Tuning a minibinder against a Kp4 domain protein

The target is a killer toxin Kp4 domain-containing protein from Agaricomycetes, possibly a single domain of it: MRSTVTIAACLAFVSLNASASPTTSTNCKGSSNCKNLSVASCDAAERTIVASNTYGTNGAKGNTGVCNGNCGIFVQGSNCAYSGQDLINAYSTLRAAGCQKCGSEVFDNGCEITINYVTGC

The starting design is a 68-residue helical minibinder: SLSWRERQRKYQEFMERFQRVEYPRARRAAGGGSSSSSSSSAASYANDPLYAEAYARAMDRFEREMAQ

The site is mostly β-strands and their connecting loops, with polar side chains (T64, Q76, E112) mixed among hydrophobic ones (F74, V106, V118). The binder's first helix runs from the target's C67 and V118 across to G110. Its second helix meets target T24, S25 and D108, and its third reaches K29 and S31. All structures and outcomes here come from computer models, and none has been measured. Each candidate is built on the current lead, the best design so far, and compared with it.

1. M15F, in the first helix, is predicted to boost binding. Methionine rests on the target's Q76 and E112, and phenylalanine keeps that footing while also covering G77. Glycine leaves the backbone exposed, so a flat ring plausibly fits there better than a flexible chain. Binder D60 also comes to touch target S31. This candidate becomes the current lead.

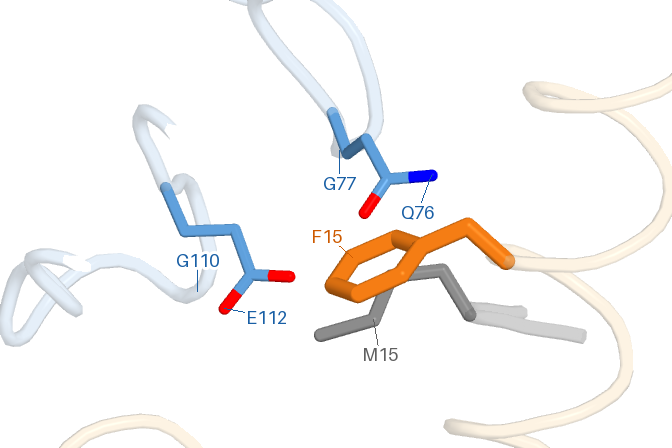
M15F beside Q76, G77, G110 and E112, with the old side chain in gray, the new one in orange and target residues in blue. Throughout, dashed lines are the polar contacts of just the one model drawn; some don't hold up in repeat predictions, and the text doesn't count them.

2. A42F, in the second helix, is predicted to be neutral. Alanine sits against the target's D108, whereas the ring lies on N109 and G110. The extra bulk seems only to trade one patch of this polar loop for another, and A42 stays.

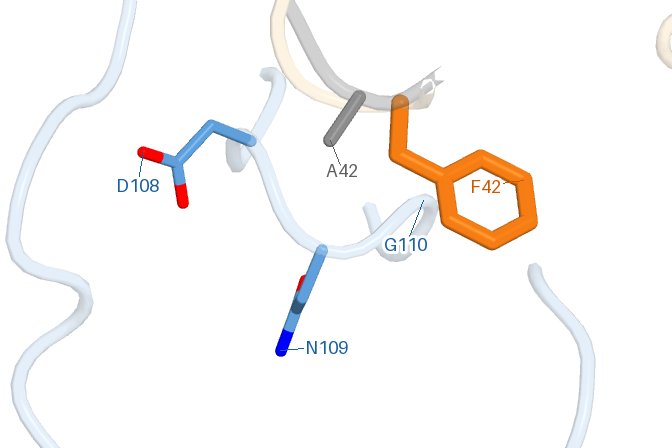
A42F with target residues D108, N109 and G110.

3. Q8K/Y11V/Y45R is predicted to diminish binding sharply. In the lead, Q8 hydrogen-bonds to the target's T64, Y11 lies on F74 and V118 while bonding to the Y117 backbone, and Y45 touches G110. The variant cannot be placed reliably, so its contacts are unknown. Valine is short and cannot make a side-chain hydrogen bond, which may matter, but no single substitution can be blamed. All are dropped.

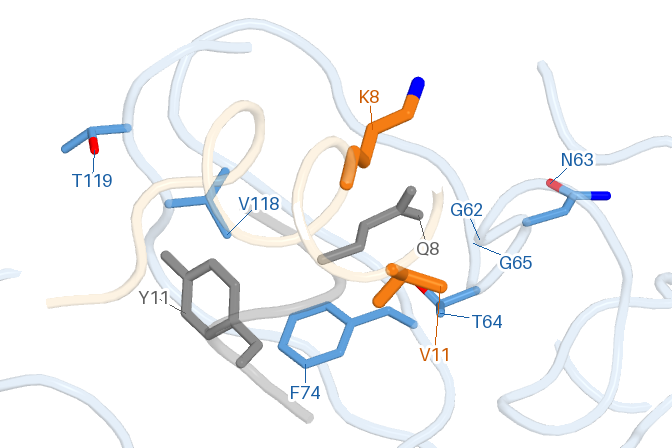
Q8K and Y11V near target residues T64, F74, V118 and T119.

4. Y55D, in the third helix, is predicted to leave binding about the same. Tyrosine hydrogen-bonds to the target's Q76 and N116. Aspartate keeps only the Q76 bond and brings a negative charge close to target E112, which also loses its contact with binder F15. New contacts from binder Q8 to target F74, and from binder Y11 to target Q76, may compensate. The lead keeps Y55.

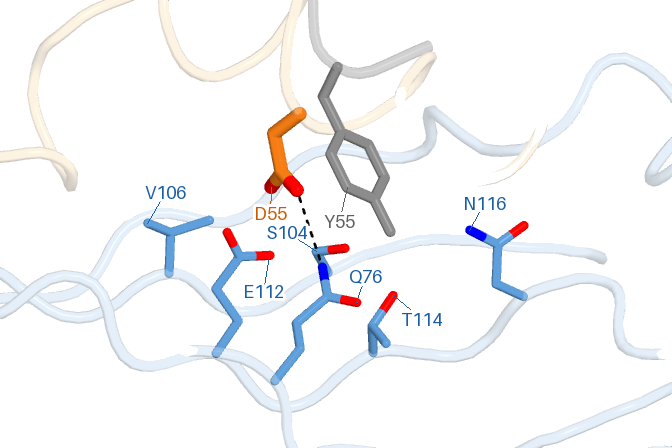
Y55D with target residues Q76, E112, T114 and N116.

5. Y11K, in the first helix, is predicted to be beneficial. Lysine gives up tyrosine's contact with the target's V118 but still lies along F74 and bonds to the Y117 backbone. Its hydrocarbon stem suits an aromatic surface, and its amino tip suits a backbone carbonyl. The slimmer side chain may also let the helices settle, since binder Y51 and Y55 gain hydrogen bonds to target E112 and T114, and binder Q8 takes over from W4 against target F74. K11 is carried forward.

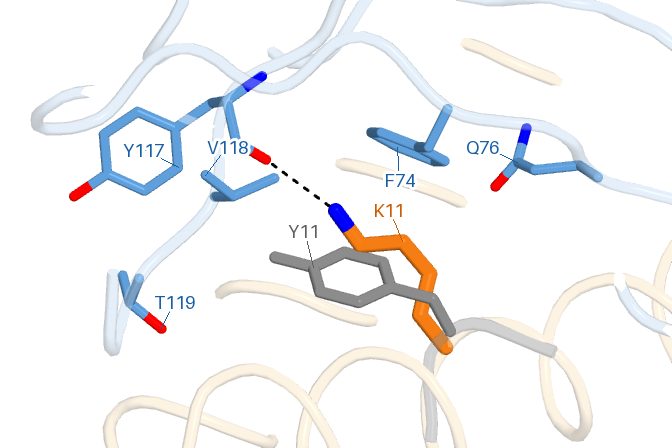
Y11K with target residues F74, Y117 and V118.

6. For Q12N, the predicted effect is neutral. The shorter amide still touches the target's T57 and bonds to the G77 backbone, so either length appears to serve. Binder E16 gains a contact with target G77, while binder Y45, A46 and Y51 each lose one. Q12 remains.

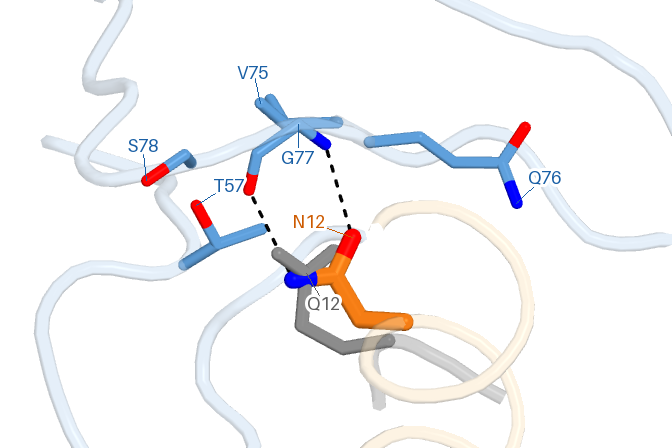
Q12N with target residues T57, V75, Q76 and G77.

7. F14A/A30S/E63D is predicted to boost binding. Positions 14 and 30 make no lasting contact with the target before or after. In the third helix, D63 keeps glutamate's hydrogen bonds to target S31 and N33 and its contact with Y117, though it no longer nestles against S31. A shorter acid may hold those bonds with less loss of flexibility, but the contacts give no clear explanation, and some weaken elsewhere. The substitutions join the lead together.

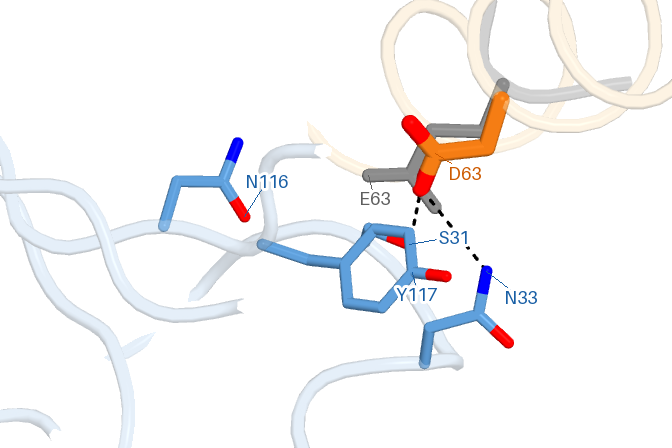
E63D with target residues S31, N33 and Y117.

8. Q8E, in the first helix, is predicted to be deleterious. Glutamate keeps the hydrogen bond to the target's T64 and presses closer to it, and binder A46, Y51 and Y55 regain contacts, so the contacts alone do not account for the result. One possibility is the cost of stripping water from a charge near the target's hydrophobic F74 and V118, a cost that is lower for a neutral amide. Q8 is kept.

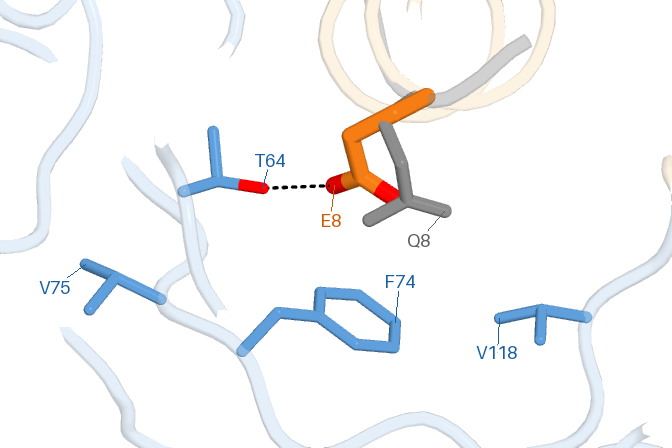
Q8E with target residues T64, F74, V75 and V118.

9. With R5A/A56I, predicted binding is essentially unchanged. Removing the arginine in the first helix costs a hydrogen bond to the target's K61 backbone, and alanine only grazes G62. In the third helix, isoleucine leans on target K29, which alanine hardly reached, while binder A52 and D60 lose contacts with target N27 and S31. Gains and losses may cancel, and neither substitution is adopted.

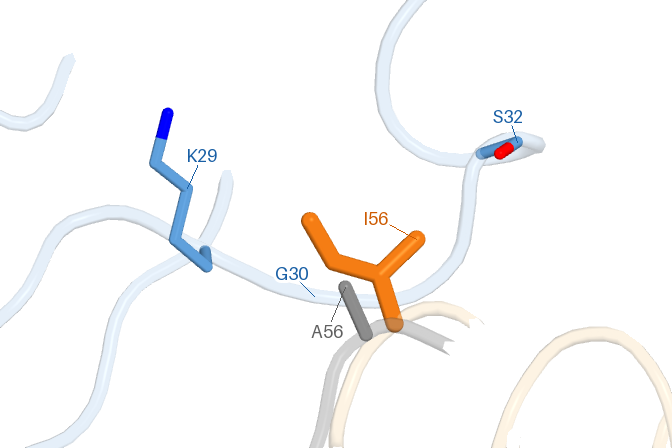
A56I with target residues K29, G30 and S32.

10. K10R/S40L is predicted to be beneficial. Neither position, one in the first helix and one in a loop, holds a steady contact with the target in either design. Binder Q12 does shift, gaining a hydrogen bond to the target's V75 backbone and resting on Q76 instead of G77. Any benefit is probably indirect, perhaps through the binder's own shape. Both substitutions enter the lead.

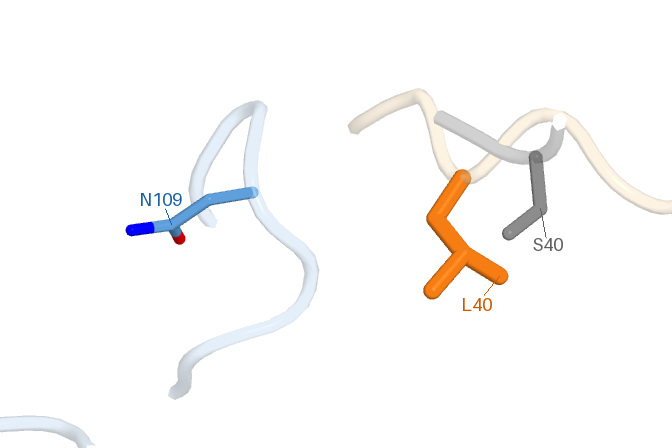
S40L with target residue N109.

11. E16A/A43S/A52I is predicted to boost binding. A16 gives up glutamate's contact with the target's S78. Where A43 only brushed target S25, serine sits against T24 and hydrogen-bonds to D108. I52 extends alanine's contact with target K29 to N27. Binder A46 and N47 also gain hydrogen bonds along the target's S25–N27 strand, although binder E53 loses its salt bridge to target K29. A closer fit to that strand is a plausible reason, but the credit cannot be divided. This is the new lead.

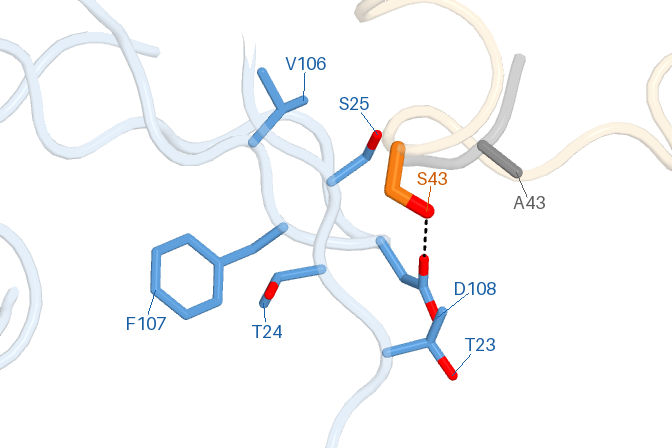
A43S with target residues T24, S25 and D108.

12. S43K is predicted to be neutral. Lysine might seem a natural partner for the target's D108, yet it only skims D108 and S25. Serine's hydrogen bond and its contact with target T24 disappear, as does binder A42's contact with D108. That bond therefore looks dispensable, though S43 stays.

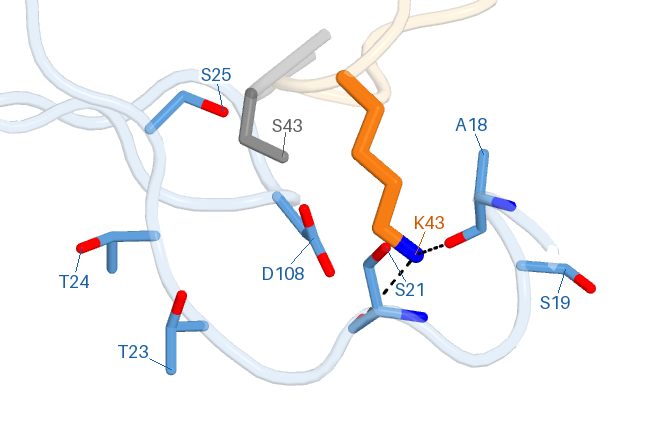
S43K with target residues T24, S25 and D108.

13. Y51M/I52H, in the third helix, makes little difference to predicted binding. Methionine cannot replace tyrosine's hydrogen bond to the target's E112, and histidine keeps the contact with K29 but not N27. Binder Q19 and N47 lose hydrogen bonds too, while binder D60 gains one to target S31. The contacts do not show why these losses cost so little. The lead is unchanged.

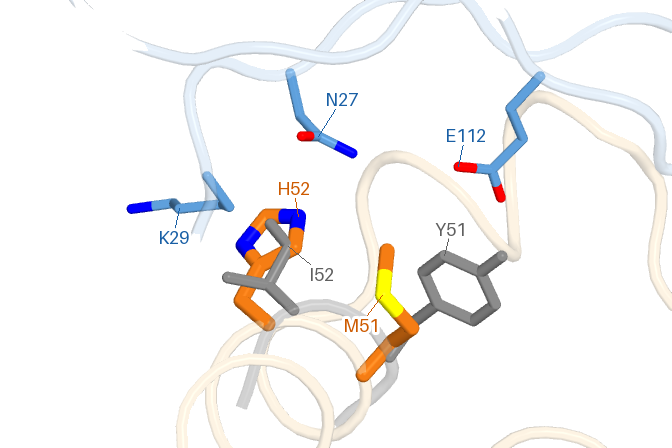
Y51M and I52H with target residues N27, K29 and E112.

14. The prediction for S43H is neutral. Histidine leaves the target's T24 and D108 to rest on P22 and bond to its backbone. As with lysine, the position seems to lie at an edge where quite different side chains find room. Serine is retained.

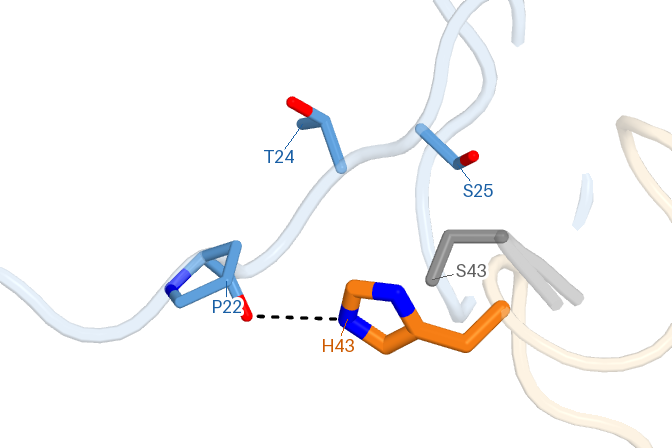
S43H with target residues P22, T24 and S25, the old binder laid onto the new pose.

15. F15R/N47V/A56S is predicted to be strongly deleterious, and the model finds no dependable arrangement for the complex. The candidate removes the ring covering the target's Q76, G77 and E112, along with the loop asparagine that bonds to target S25 and the T26 backbone. A56 only grazed target G30. Since N47's bonds vanished in candidate 13 at little cost, replacing the ring with a charge is the likelier cause, though that is not tested alone. The lead stands.

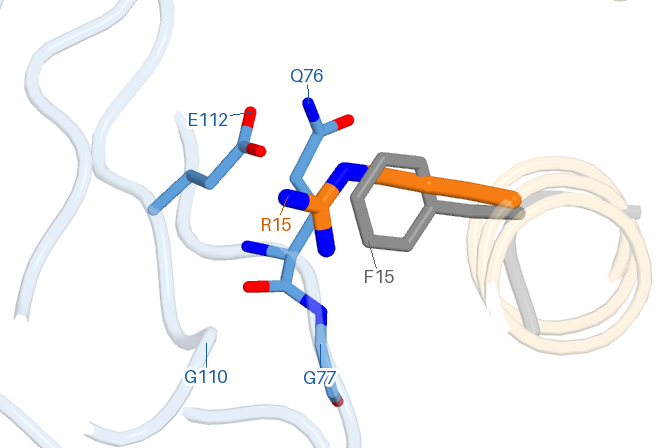
F15R with target residues Q76, G77, G110 and E112, the variant laid onto the earlier design's pose.

16. R7Y/Q12L/A46S is predicted to diminish binding greatly. In the lead, R7 hydrogen-bonds to the target's T119, Q12 bonds to the backbone of V75 and G77, and A46 tucks against S25 and V106. The variant's position is too uncertain to read contacts from. Leucine cannot make the bonds that either amide made at position 12, and serine puts a hydroxyl beside the target's valine, so several causes are possible. None of these substitutions is kept.

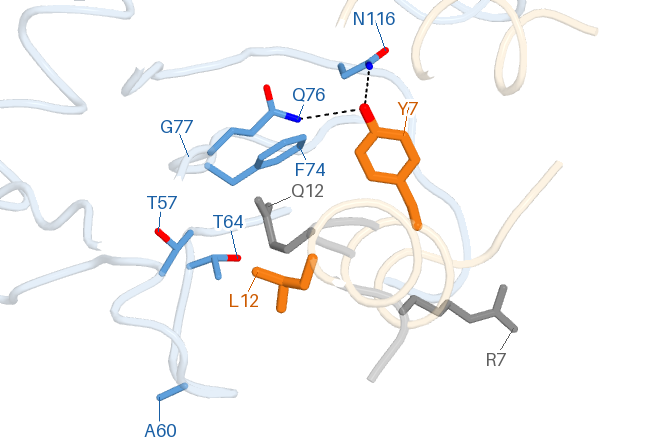
Q12L and R7Y near target residues T57, F74, Q76 and G77.

17. For R7E/K11E/F15L, the predicted effect is severely deleterious, with no trustworthy model of the complex. Two positive side chains that bonded to the target's T119 and the Y117 backbone become acids, and a carboxylate cannot donate a hydrogen bond. Leucine also lacks the flat face that covered target Q76 and G77. Disturbing so much of the first helix probably unseats it, and the candidate is set aside.

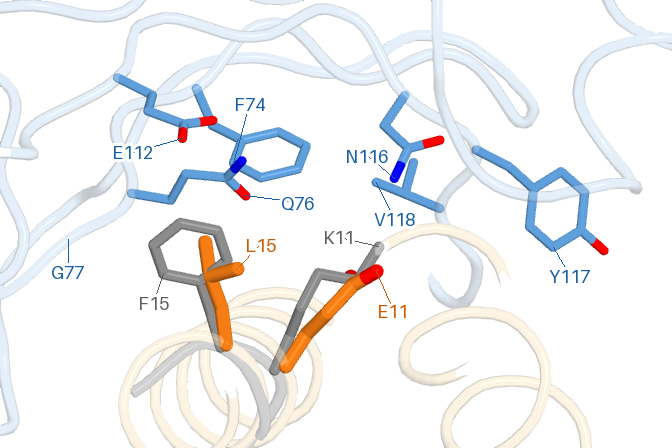
K11E and F15L with target residues F74, Q76, G77 and Y117, the variant laid onto the earlier design's pose.

18. R20L, in the first helix, is predicted to be neutral. Arginine hydrogen-bonds to the target's S78, while leucine makes no lasting contact. Such a peripheral bond probably competes with water and adds little. R20 stays.

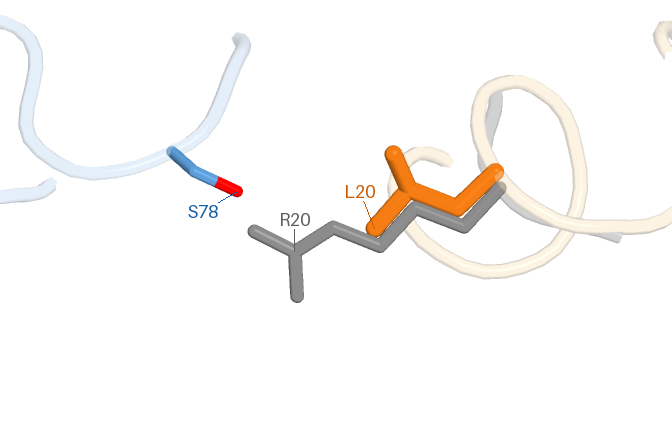
R20L with target residue S78.

19. K11R/Y55H is predicted to diminish binding by a wide margin. Arginine reproduces lysine's contact with the target's F74 and its bond to the Y117 backbone. Histidine, however, loses tyrosine's packing on target G30 and its hydrogen bonds to Q76 and N116, and binder N47 lets go of target S25 and T26. Position 55 is the more visible suspect: aspartate, which was tolerated there, kept the Q76 bond. A cost from the bulkier arginine cannot be excluded. Neither substitution is adopted.

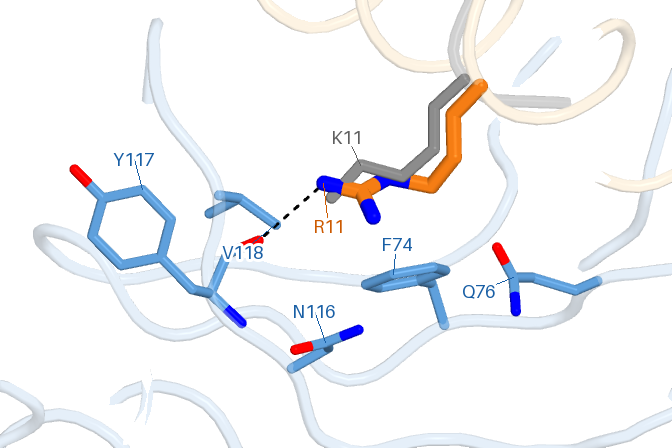
K11R with target residues F74, Y117 and V118.

The best design overall is candidate 11, which has a confidently modelled interface and is predicted to bind far better than the start. It carries K10R/Y11K/F14A/M15F/E16A/A30S/S40L/A43S/A52I/E63D.

Its sequence is: SLSWRERQRRKQEAFARFQRVEYPRARRASGGGSSSSSSLSASSYANDPLYIEAYARAMDRFDREMAQ

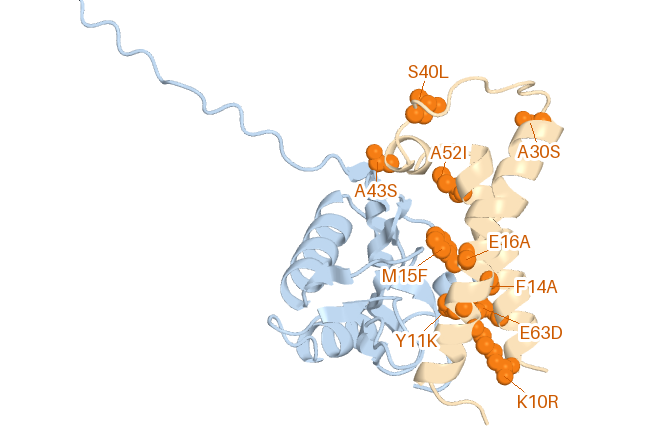
The final complex, with the target in pale blue, the binder in pale orange and side chains that differ from the start as orange spheres.

What the predictions favor against this target starts with the binder's first helix. The clearest evidence is for phenylalanine at 15, over the target's Q76 and G77; lysine at 11, lying along F74 to reach the Y117 backbone; and neutral glutamine at 8, beside T64. Either amide suits position 12, facing the target backbone at G77. W4, never varied, fills the patch around target C67 and V118, and R7 bonds to T119.

Elsewhere, the preferred design has a small A46 against target V106, I52 across N27 and K29, a side chain at 55 that hydrogen-bonds to Q76, and an acid at 63 for S31 and N33, though support for these is less direct. Binder positions 20, 42 and 43 tolerate change without predicted gain.

The predictions argue against glutamate at 8. They also counsel caution over removing the ring at 15, the hydrogen-bond donors at 7, 11 and 12, or the bond from 55 to target Q76, although each of those losses was seen only alongside other substitutions.